# Substitutions in a nanobody against a glycogen-binding domain protein

The target is an AMP-activated protein kinase glycogen-binding domain-containing protein from Verrucomicrobiota.

Target sequence: MKWNRLRRKNMKTKGEKVYTSFELKAPSAEEVMVCGDFTEWESKARRLRRLKSGLWKATLKLPRGDHQYRFKVDGMWLNDPSCSGQIDNGLGGLNSIVTVE

Starting nanobody, numbered sequentially along its chain: EVQLVESGGGLVQTGGSLRLSCTASGSTLSTHATGWYRQVPGTQYELVAGIRKSGRANYEDSVKGRFTISRDNAKNTLYLQMNSLKPEDTGMYYCAGNFKRGPGHSWGQGTQVTVSS

The two are predicted to dock like this:
Amino acid sequence: MKWNRLRRKNMKTKGEKVYTSFELKAPSAEEVMVCGDFTEWESKARRLRRLKSGLWKATLKLPRGDHQYRFKVDGMWLNDPSCSGQIDNGLGGLNSIVTVE
Amino acid sequence: EVQLVESGGGLVQTGGSLRLSCTASGSTLSTHATGWYRQVPGTQYELVAGIRKSGRANYEDSVKGRFTISRDNAKNTLYLQMNSLKPEDTGMYYCAGNFKRGPGHSWGQGTQVTVSS
Repeated sequence: MKWNRLRRKNMKTKGEKVYTSFELKAPSAEEVMVCGDFTEWESKARRLRRLKSGLWKATLKLPRGDHQYRFKVDGMWLNDPSCSGQIDNGLGGLNSIVTVE
Repeated sequence: EVQLVESGGGLVQTGGSLRLSCTASGSTLSTHATGWYRQVPGTQYELVAGIRKSGRANYEDSVKGRFTISRDNAKNTLYLQMNSLKPEDTGMYYCAGNFKRGPGHSWGQGTQVTVSS
């Protein structure tokens, strides 16, 4: 709730898309997807690429403002552990929040 | 409505073993991705182990080689065999499944695992 109010305040500047990186260290995972408001959640989920280090990465162009997302790791949901912003999604999980400025 | 009921937690010494069970009703485990999460209160949930519809299992690095996830489709029950337990494994263990659309799970009530030194 508090993040939604801050998000609305910060989202008044729109239009530009900015490259935004998503990373997850999951060396034992076979598939990592990022799902968020910007992918219509699972509908257009983006697959991350695995590096030799076991780090998974993708870069997406997102409009300025706050975006909610989670990772899907081998079919199971996980919030971004490196992200401090979180909001309860009412579905038995926390959504991570990235602010694109 | 999907219900998940965990059991098998308890107090065990370092090096010991426990077997967690999770019985589902209202849905079939084998048709969804399912798994075990753990949490120490006030911290984020960790995905400890997952099993896909195909039966393929995946593990968090810290438990790989010590924990085994499995499923008995006839009993609609998910298991977590935990061997060589360490104090770091202490936490509330939850069975969870990807039975809903959207970024969430159905969760059980949890079963406490406490590993003493």

All structures and binding outcomes described here are computational predictions, and none comes from an assay.

## 1. Mutant G35S

The modeled complex suggests that G35S, in CDR1, greatly loosens binding relative to the starting design. The binder's Gly35 only grazes target Met76, and with serine there the nanobody cannot be placed reliably on the target. Glycine has no side chain, so the site may lack room for even a small one. The starting design remains the running best.

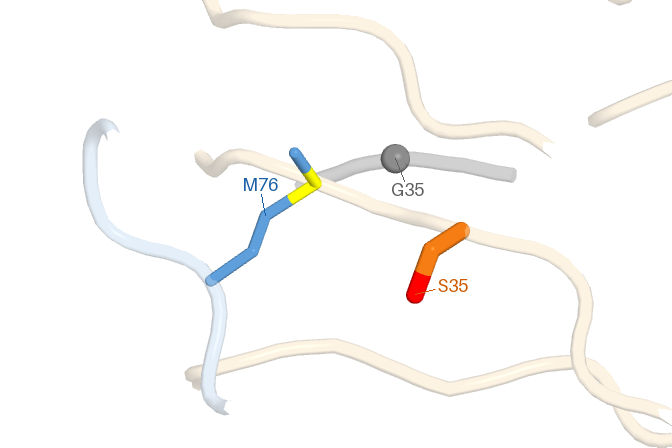
G35S near target Met76, with the old side chain in gray, the new one in orange and the target in blue. In every panel, a dashed line is a polar contact in that particular model; the text counts only contacts that most of the models share.

## 2. Mutant R101K+G102V+G104L

The predicted outcome for R101K+G102V+G104L, in CDR3, is a loss of binding against the running best. The backbone of binder Gly102 hydrogen-bonds to target Glu42 and Trp77, whereas Val102 merely brushes Trp77. Lys101 finds no stable partner, and although Leu104 meets target Gly93, binder Pro103 loses its hold on target Asn89 and Leu91. Replacing the glycines may distort the loop, but no single substitution can be blamed, and none is kept.

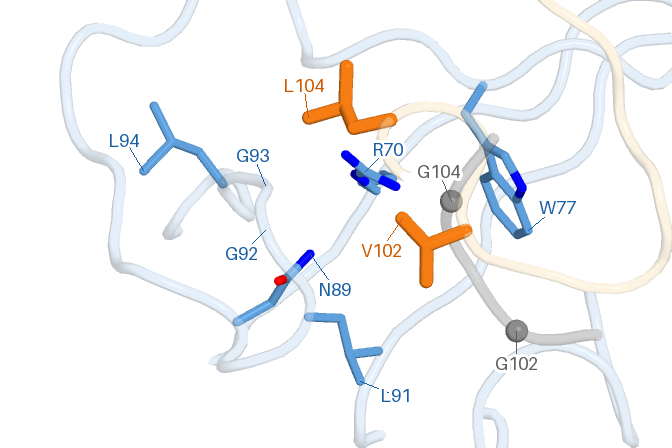
G104L and G102V near target Trp77, Asn89, Leu91 and Gly93, with the old binder laid onto the new pose.

## 3. Mutant A33P+T34S+N58H

For the A33P+T34S+N58H mutant, binding is predicted to improve. In CDR1, Ala33 rests against target Gly75 and Met76, while Pro33 keeps only Gly75; Ser34 grazes Met76 as threonine does. In CDR2, His58 takes over asparagine's contact with target Asp74. These contacts do not explain the gain, and the three substitutions enter the running best together.

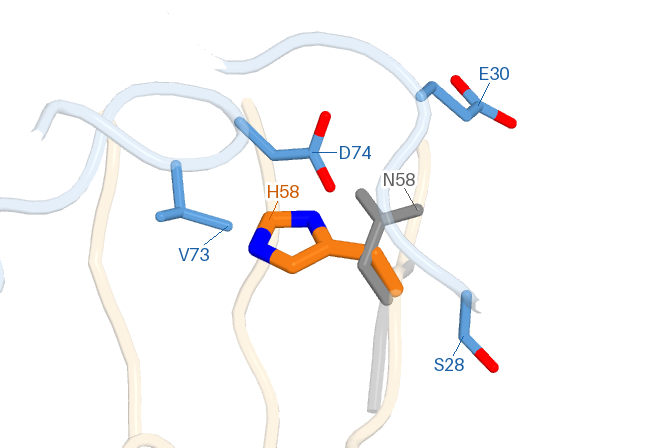
N58H with target Ser28, Glu30, Val73 and Asp74.

## 4. Mutant R56K

In this binder, R56K does not appreciably alter predicted binding. Lysine preserves both the packing and the salt bridge between this CDR2 position and target Glu30, and binder His58 gains a hydrogen bond to target Asp74. Either positive side chain appears to suit the glutamate. The running best keeps Arg56.

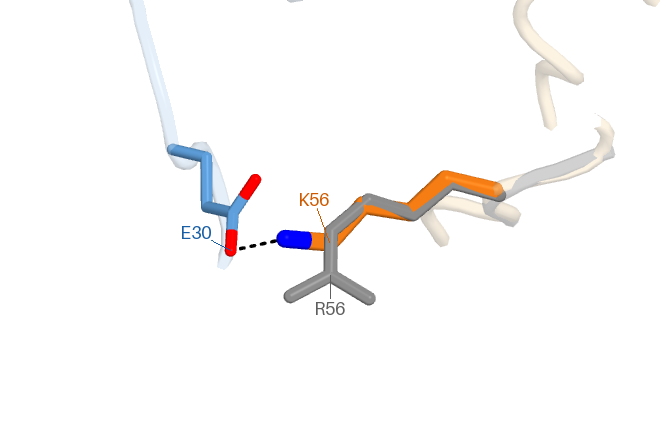
R56K beside target Glu30.

## 5. Mutant H58V

The modeled complex suggests that H58V leaves binding about level with the running best. Valine keeps the contact with target Asp74 and adds Ser28 and Ala29. Binder Arg52 gains a salt bridge to target Glu30, while target Ser28 exchanges its hydrogen bond with binder Asp61 for one with the backbone of binder Tyr59. Position 58 seems not to require an imidazole ring, though His58 stays.

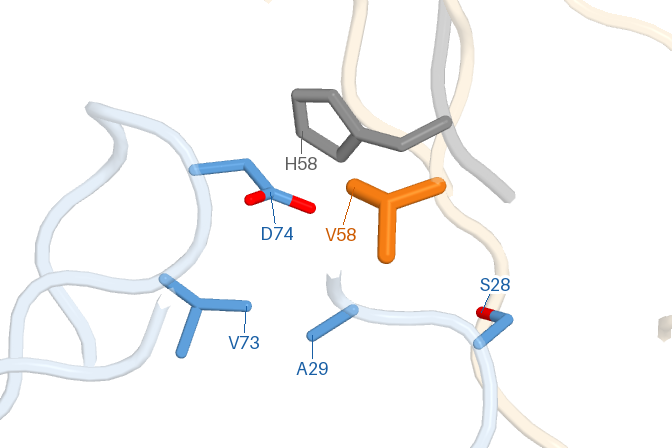
H58V among target Ser28, Ala29, Val73 and Asp74.

## 6. Mutant S34R+G35P+N98D

Compared with the running best, the computed outcome for S34R+G35P+N98D is a large loss of binding. Beforehand, binder Ser34 and Gly35 lightly touch target Met76, and Asn98 in CDR3 hydrogen-bonds to the backbone of target Gly75. Afterward, no dependable binding geometry emerges. Proline may strain the backbone, arginine may crowd its neighbors, and aspartate lacks asparagine's hydrogen-bond donor. These effects cannot be separated, and the set is discarded.

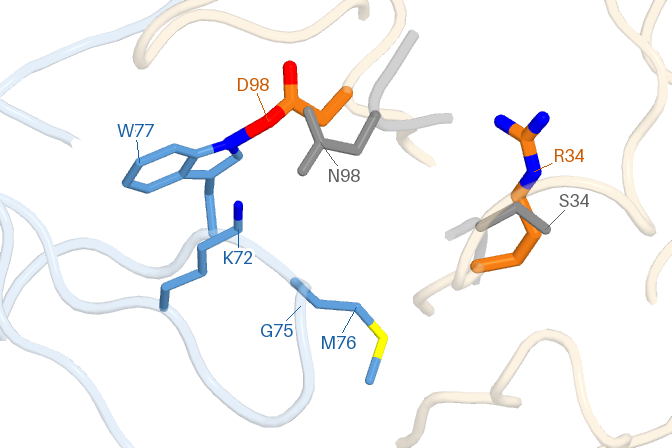
N98D and S34R with target Lys72, Gly75, Met76 and Trp77.

## 7. Mutant N98Y

For the N98Y mutant, predicted binding deteriorates sharply. The substitution removes the amide that bonds to the backbone of target Gly75, and the nanobody's placement becomes uncertain. The hydroxyl-bearing ring may fit poorly among its present neighbors, but there are no reliable new contacts to confirm this. Asn98 is retained.

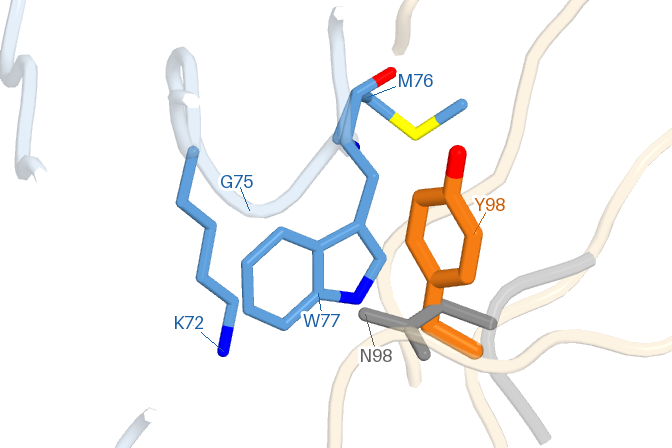
N98Y near target Lys72, Gly75, Met76 and Trp77.

## 8. Mutant G35Y+Y59V+G102R

In this binder, G35Y+Y59V+G102R greatly reduces predicted binding. In the running best, Gly35 and Tyr59 skim target Met76 and Ser28, respectively, and the Gly102 backbone bonds to target Glu42 and Trp77. The mutant yields no convincing complex and is dropped. Given the result for G35S, tyrosine at position 35 could be enough to cause this, though the other substitutions may contribute.

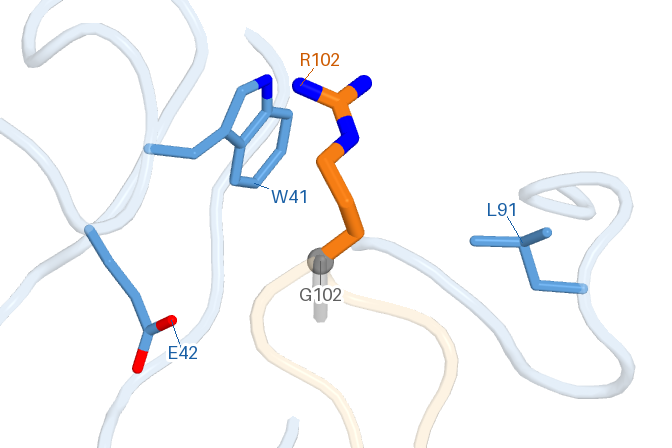
G102R with target Trp41, Glu42 and Leu91.

## 9. Mutant G35S

The model suggests that G35S, now made beside Pro33 and Ser34, again loosens binding severely. The light contact between binder Gly35 and target Met76 gives way to an unsettled complex. Changing the neighboring CDR1 residues has apparently made no room for serine, so Gly35 stays.

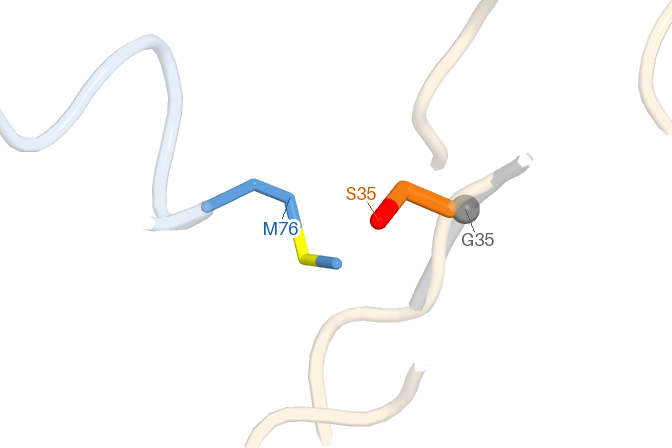
G35S near target Met76, with the mutant laid onto the earlier design's pose.

## 10. Mutant G104H

The predicted outcome for G104H, relative to the running best, is a loss of binding. Binder Gly104 lies lightly against target Arg70, Trp77, Leu91 and Gly92. Histidine presses against Leu91, but among several shifts elsewhere, framework Trp107 loses its hydrogen bond to the backbone of target Gly92, and Asp61 its bond to target Ser28. A side chain here may wedge the surfaces out of register. Gly104 is kept.

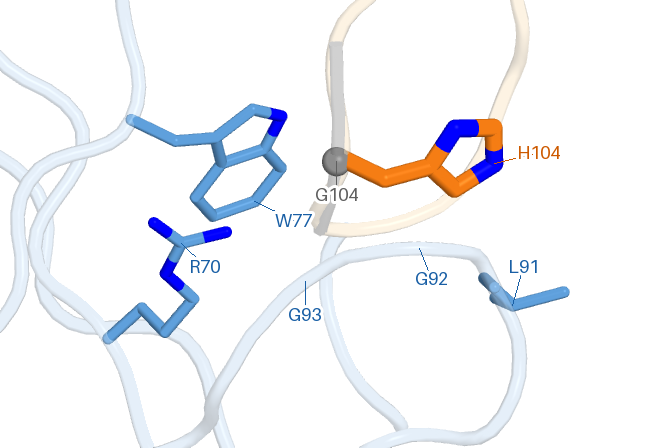
G104H with target Arg70, Trp77, Leu91 and Gly92.

## 11. Mutant G35W

For the G35W mutant, binding is expected to deteriorate greatly. Binder Gly35 just reaches target Met76, whereas tryptophan leaves no trustworthy bound arrangement. Small polar and large aromatic side chains fare alike, which suggests a need for the space or backbone freedom that glycine provides. The running best is unchanged.

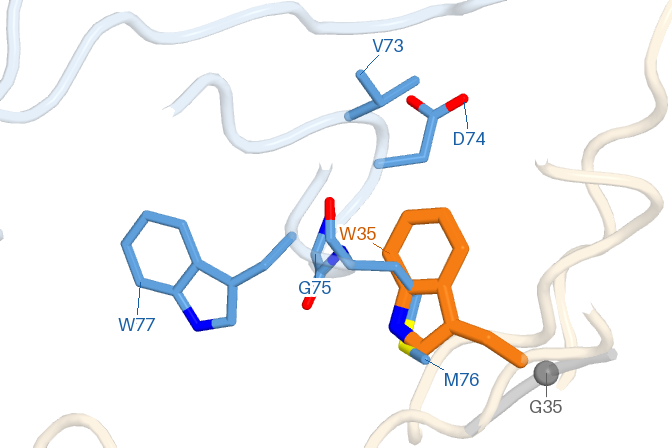
G35W beside target Val73 through Trp77, with the mutant laid onto the earlier design's pose.

## 12. Mutant H105Q

In this binder, H105Q boosts predicted binding. His105 in CDR3 lies against target Met76 and Trp77 and bonds to the Trp77 backbone. Glutamine still rests on Trp77, but hydrogen-bonds to target Arg70 and pairs backbone to backbone with target Leu91. Binder His58 also gains a hydrogen bond to target Asp74. The slimmer, more flexible side chain may let CDR3 settle against the target's Leu91 loop. This mutant becomes the running best.

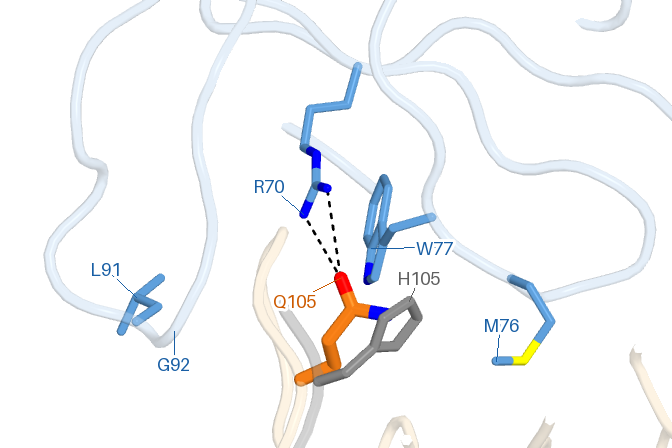
H105Q among target Arg70, Met76, Trp77 and Leu91.

## 13. Mutant T31D

The modeled complex suggests that T31D makes little difference to binding. Neither threonine nor aspartate at this CDR1 position makes lasting contact with the target, so the added charge presumably has no partner. The running best keeps Thr31.

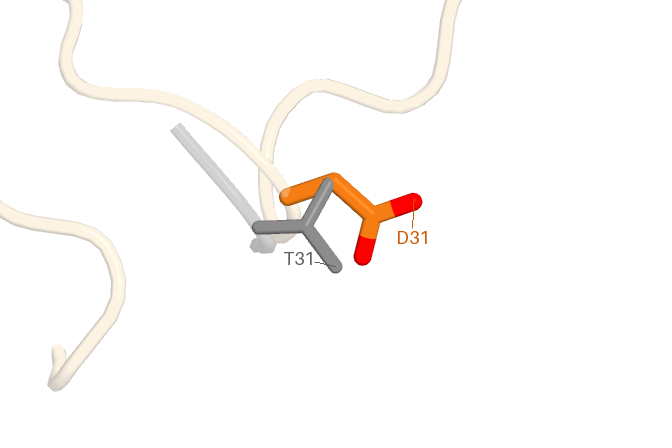
T31D, with no target residue close enough to be drawn.

## 14. Mutant R56K

The computed binding outcome for R56K, against a running best that now carries Gln105, is a wash. Arginine and lysine each form the salt bridge to target Glu30, again implying that the shape of the charged group matters little. Arg56 stays.

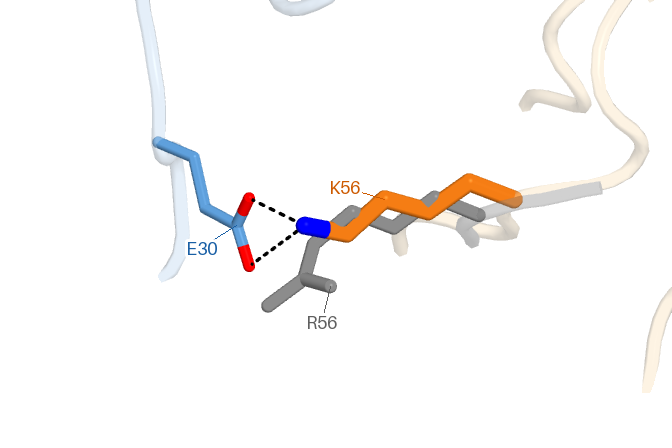
R56K with target Glu30.

## 15. Mutant R52N

For the R52N mutant, predicted binding persists essentially unchanged. Arg52 in CDR2 forms salt bridges with target Glu31 and Asp74, while the shorter, neutral asparagine has no consistent contact. Binder Gln105 also loses its bond to target Arg70. The salt bridges may gain little more than it costs to strip water from their charges. The substitution is not carried forward.

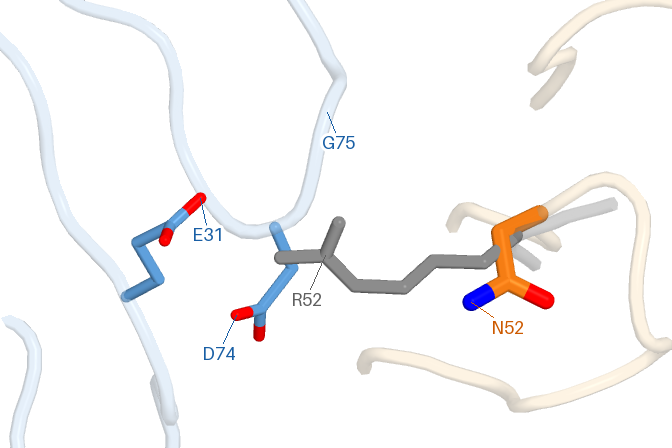
R52N near target Glu31, Asp74 and Gly75.

## 16. Mutant N98F

In this binder, N98F leaves predicted binding about the same. Phenylalanine trades the hydrogen bond to target Gly75 for nonpolar contact with target Met76 and Trp77. Binder Gln44 gains contact with target Gln86, but binder Tyr37, Leu47 and Gln105 each lose some packing, so the changes may cancel.

Ring size alone therefore cannot explain N98Y. The difference could lie in tyrosine's hydroxyl or in the background, since that mutant has His105 in place of Gln105. The running best keeps Asn98.

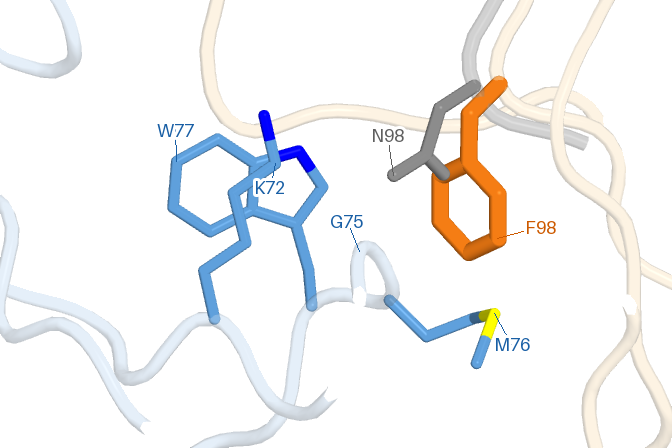
N98F with target Lys72, Gly75, Met76 and Trp77.

## 17. Mutant R101P

The modeled complex suggests that R101P tightens binding over the running best. Arginine and proline both only brush target Glu42, and binder Pro103 loses its packing against target Arg70, as Gln105 loses its hydrogen bond to that residue. The contacts do not account for the gain. Proline restricts backbone rotation and may hold CDR3 nearer its bound shape. This mutant becomes the running best.

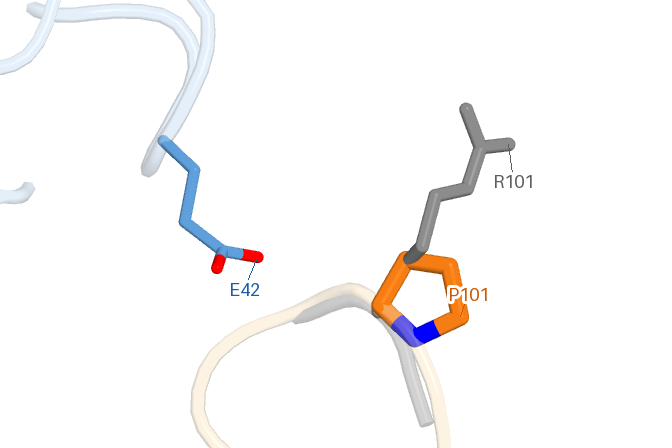
R101P beside target Glu42.

## 18. Mutant G104Y

The predicted outcome for G104Y, set against the running best, is a large loss of binding. Binder Gly104 skims target Trp77, Asn89 and Leu91. Tyrosine leans on Leu91, but the hydrogen bonds from binder Gln105 and Trp107 to the backbone of target Leu91 and Gly92 disappear. As with histidine, added bulk seems to pry the binder away from this loop. Gly104 remains.

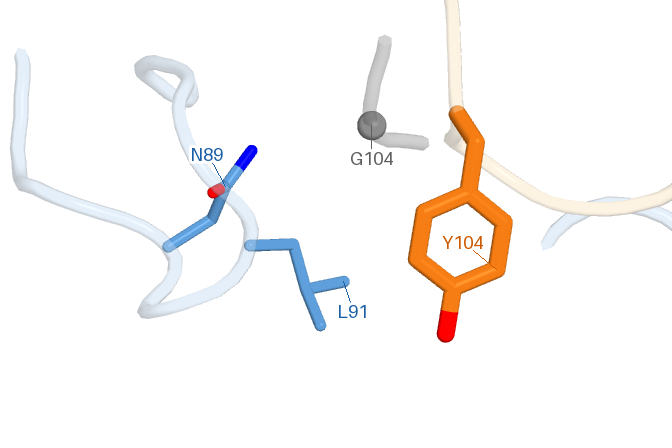
G104Y with target Asn89 and Leu91.

## 19. Mutant P103L

For the P103L mutant, binding is predicted to deteriorate. Binder Pro103 nestles against target Trp41, Trp77 and Leu91, while its backbone bonds to target Arg70 and Asn89. Leucine keeps only the Leu91 and Arg70 interactions, and contacts also shift around CDR1 and CDR2. Proline's compact ring probably suits the tryptophans and the loop's shape better than a branched chain does, and Pro103 is retained.

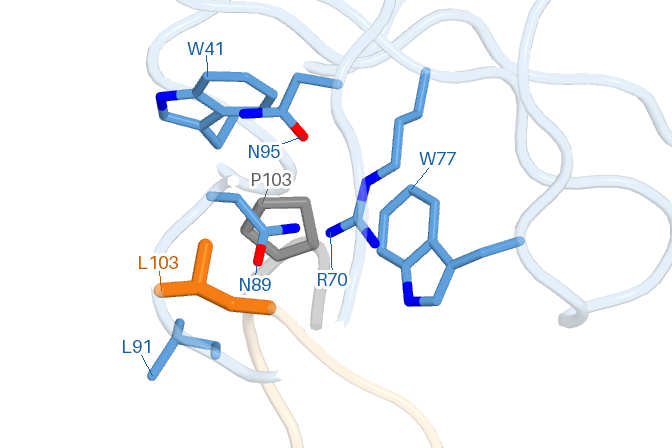
P103L among target Trp41, Arg70, Trp77, Asn89 and Leu91.

## The resulting design

The overall best is mutant 17, which carries A33P+T34S+N58H+R101P+H105Q. It is predicted to bind far better than the starting nanobody, and its interface is modeled with confidence.

Final sequence: EVQLVESGGGLVQTGGSLRLSCTASGSTLSTHPSGWYRQVPGTQYELVAGIRKSGRAHYEDSVKGRFTISRDNAKNTLYLQMNSLKPEDTGMYYCAGNFKPGPGQSWGQGTQVTVSS

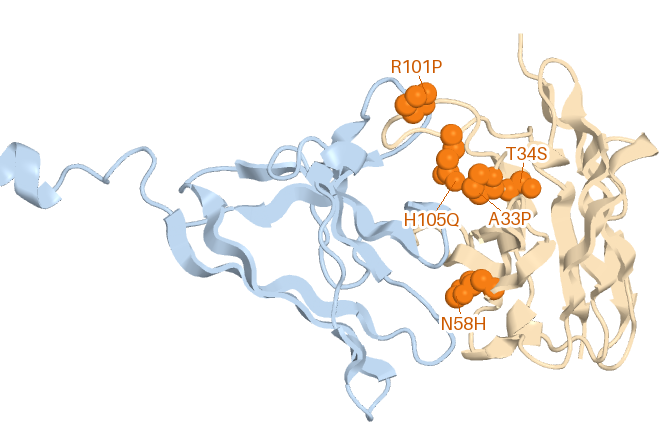
The final complex, with the target in pale blue, the binder in pale orange and the side chains that differ from the start as orange spheres.

## What this target wants from a binder

The predictions favor a compact CDR3 that binds largely through its backbone. Binder Gly102 bonds to target Glu42 and Trp77, and Pro103 fits against target Trp41, Trp77 and Leu91 while bonding to Arg70 and Asn89. Proline at binder position 101 and glutamine at 105 each improve predicted binding as single substitutions.

The framework supplies aromatic and aliphatic surfaces: Tyr37 meets target Met76 and Trp77, Leu47 meets target Val73 and Met76, and Trp107 meets target Gly92. No mutant alters these residues, so their importance is inferred from contacts alone.

CDR2 faces the target's acidic Glu30, Glu31 and Asp74 and is more forgiving, separately accepting asparagine at 52, lysine at 56 and valine at 58. Binder Pro33, Ser34 and His58 are favored as a set, with their individual shares unknown.

The predictions argue against replacing binder Gly35, adding bulk at 104, or exchanging Pro103 for leucine. Position 98 accepts asparagine or phenylalanine, while tyrosine fares badly in the one background tried. Gly102 is prudent to keep, although it is changed only alongside other residues. Overall, the models favor preserving CDR3's close fit to the target's Leu91 loop over adding larger side chains against it.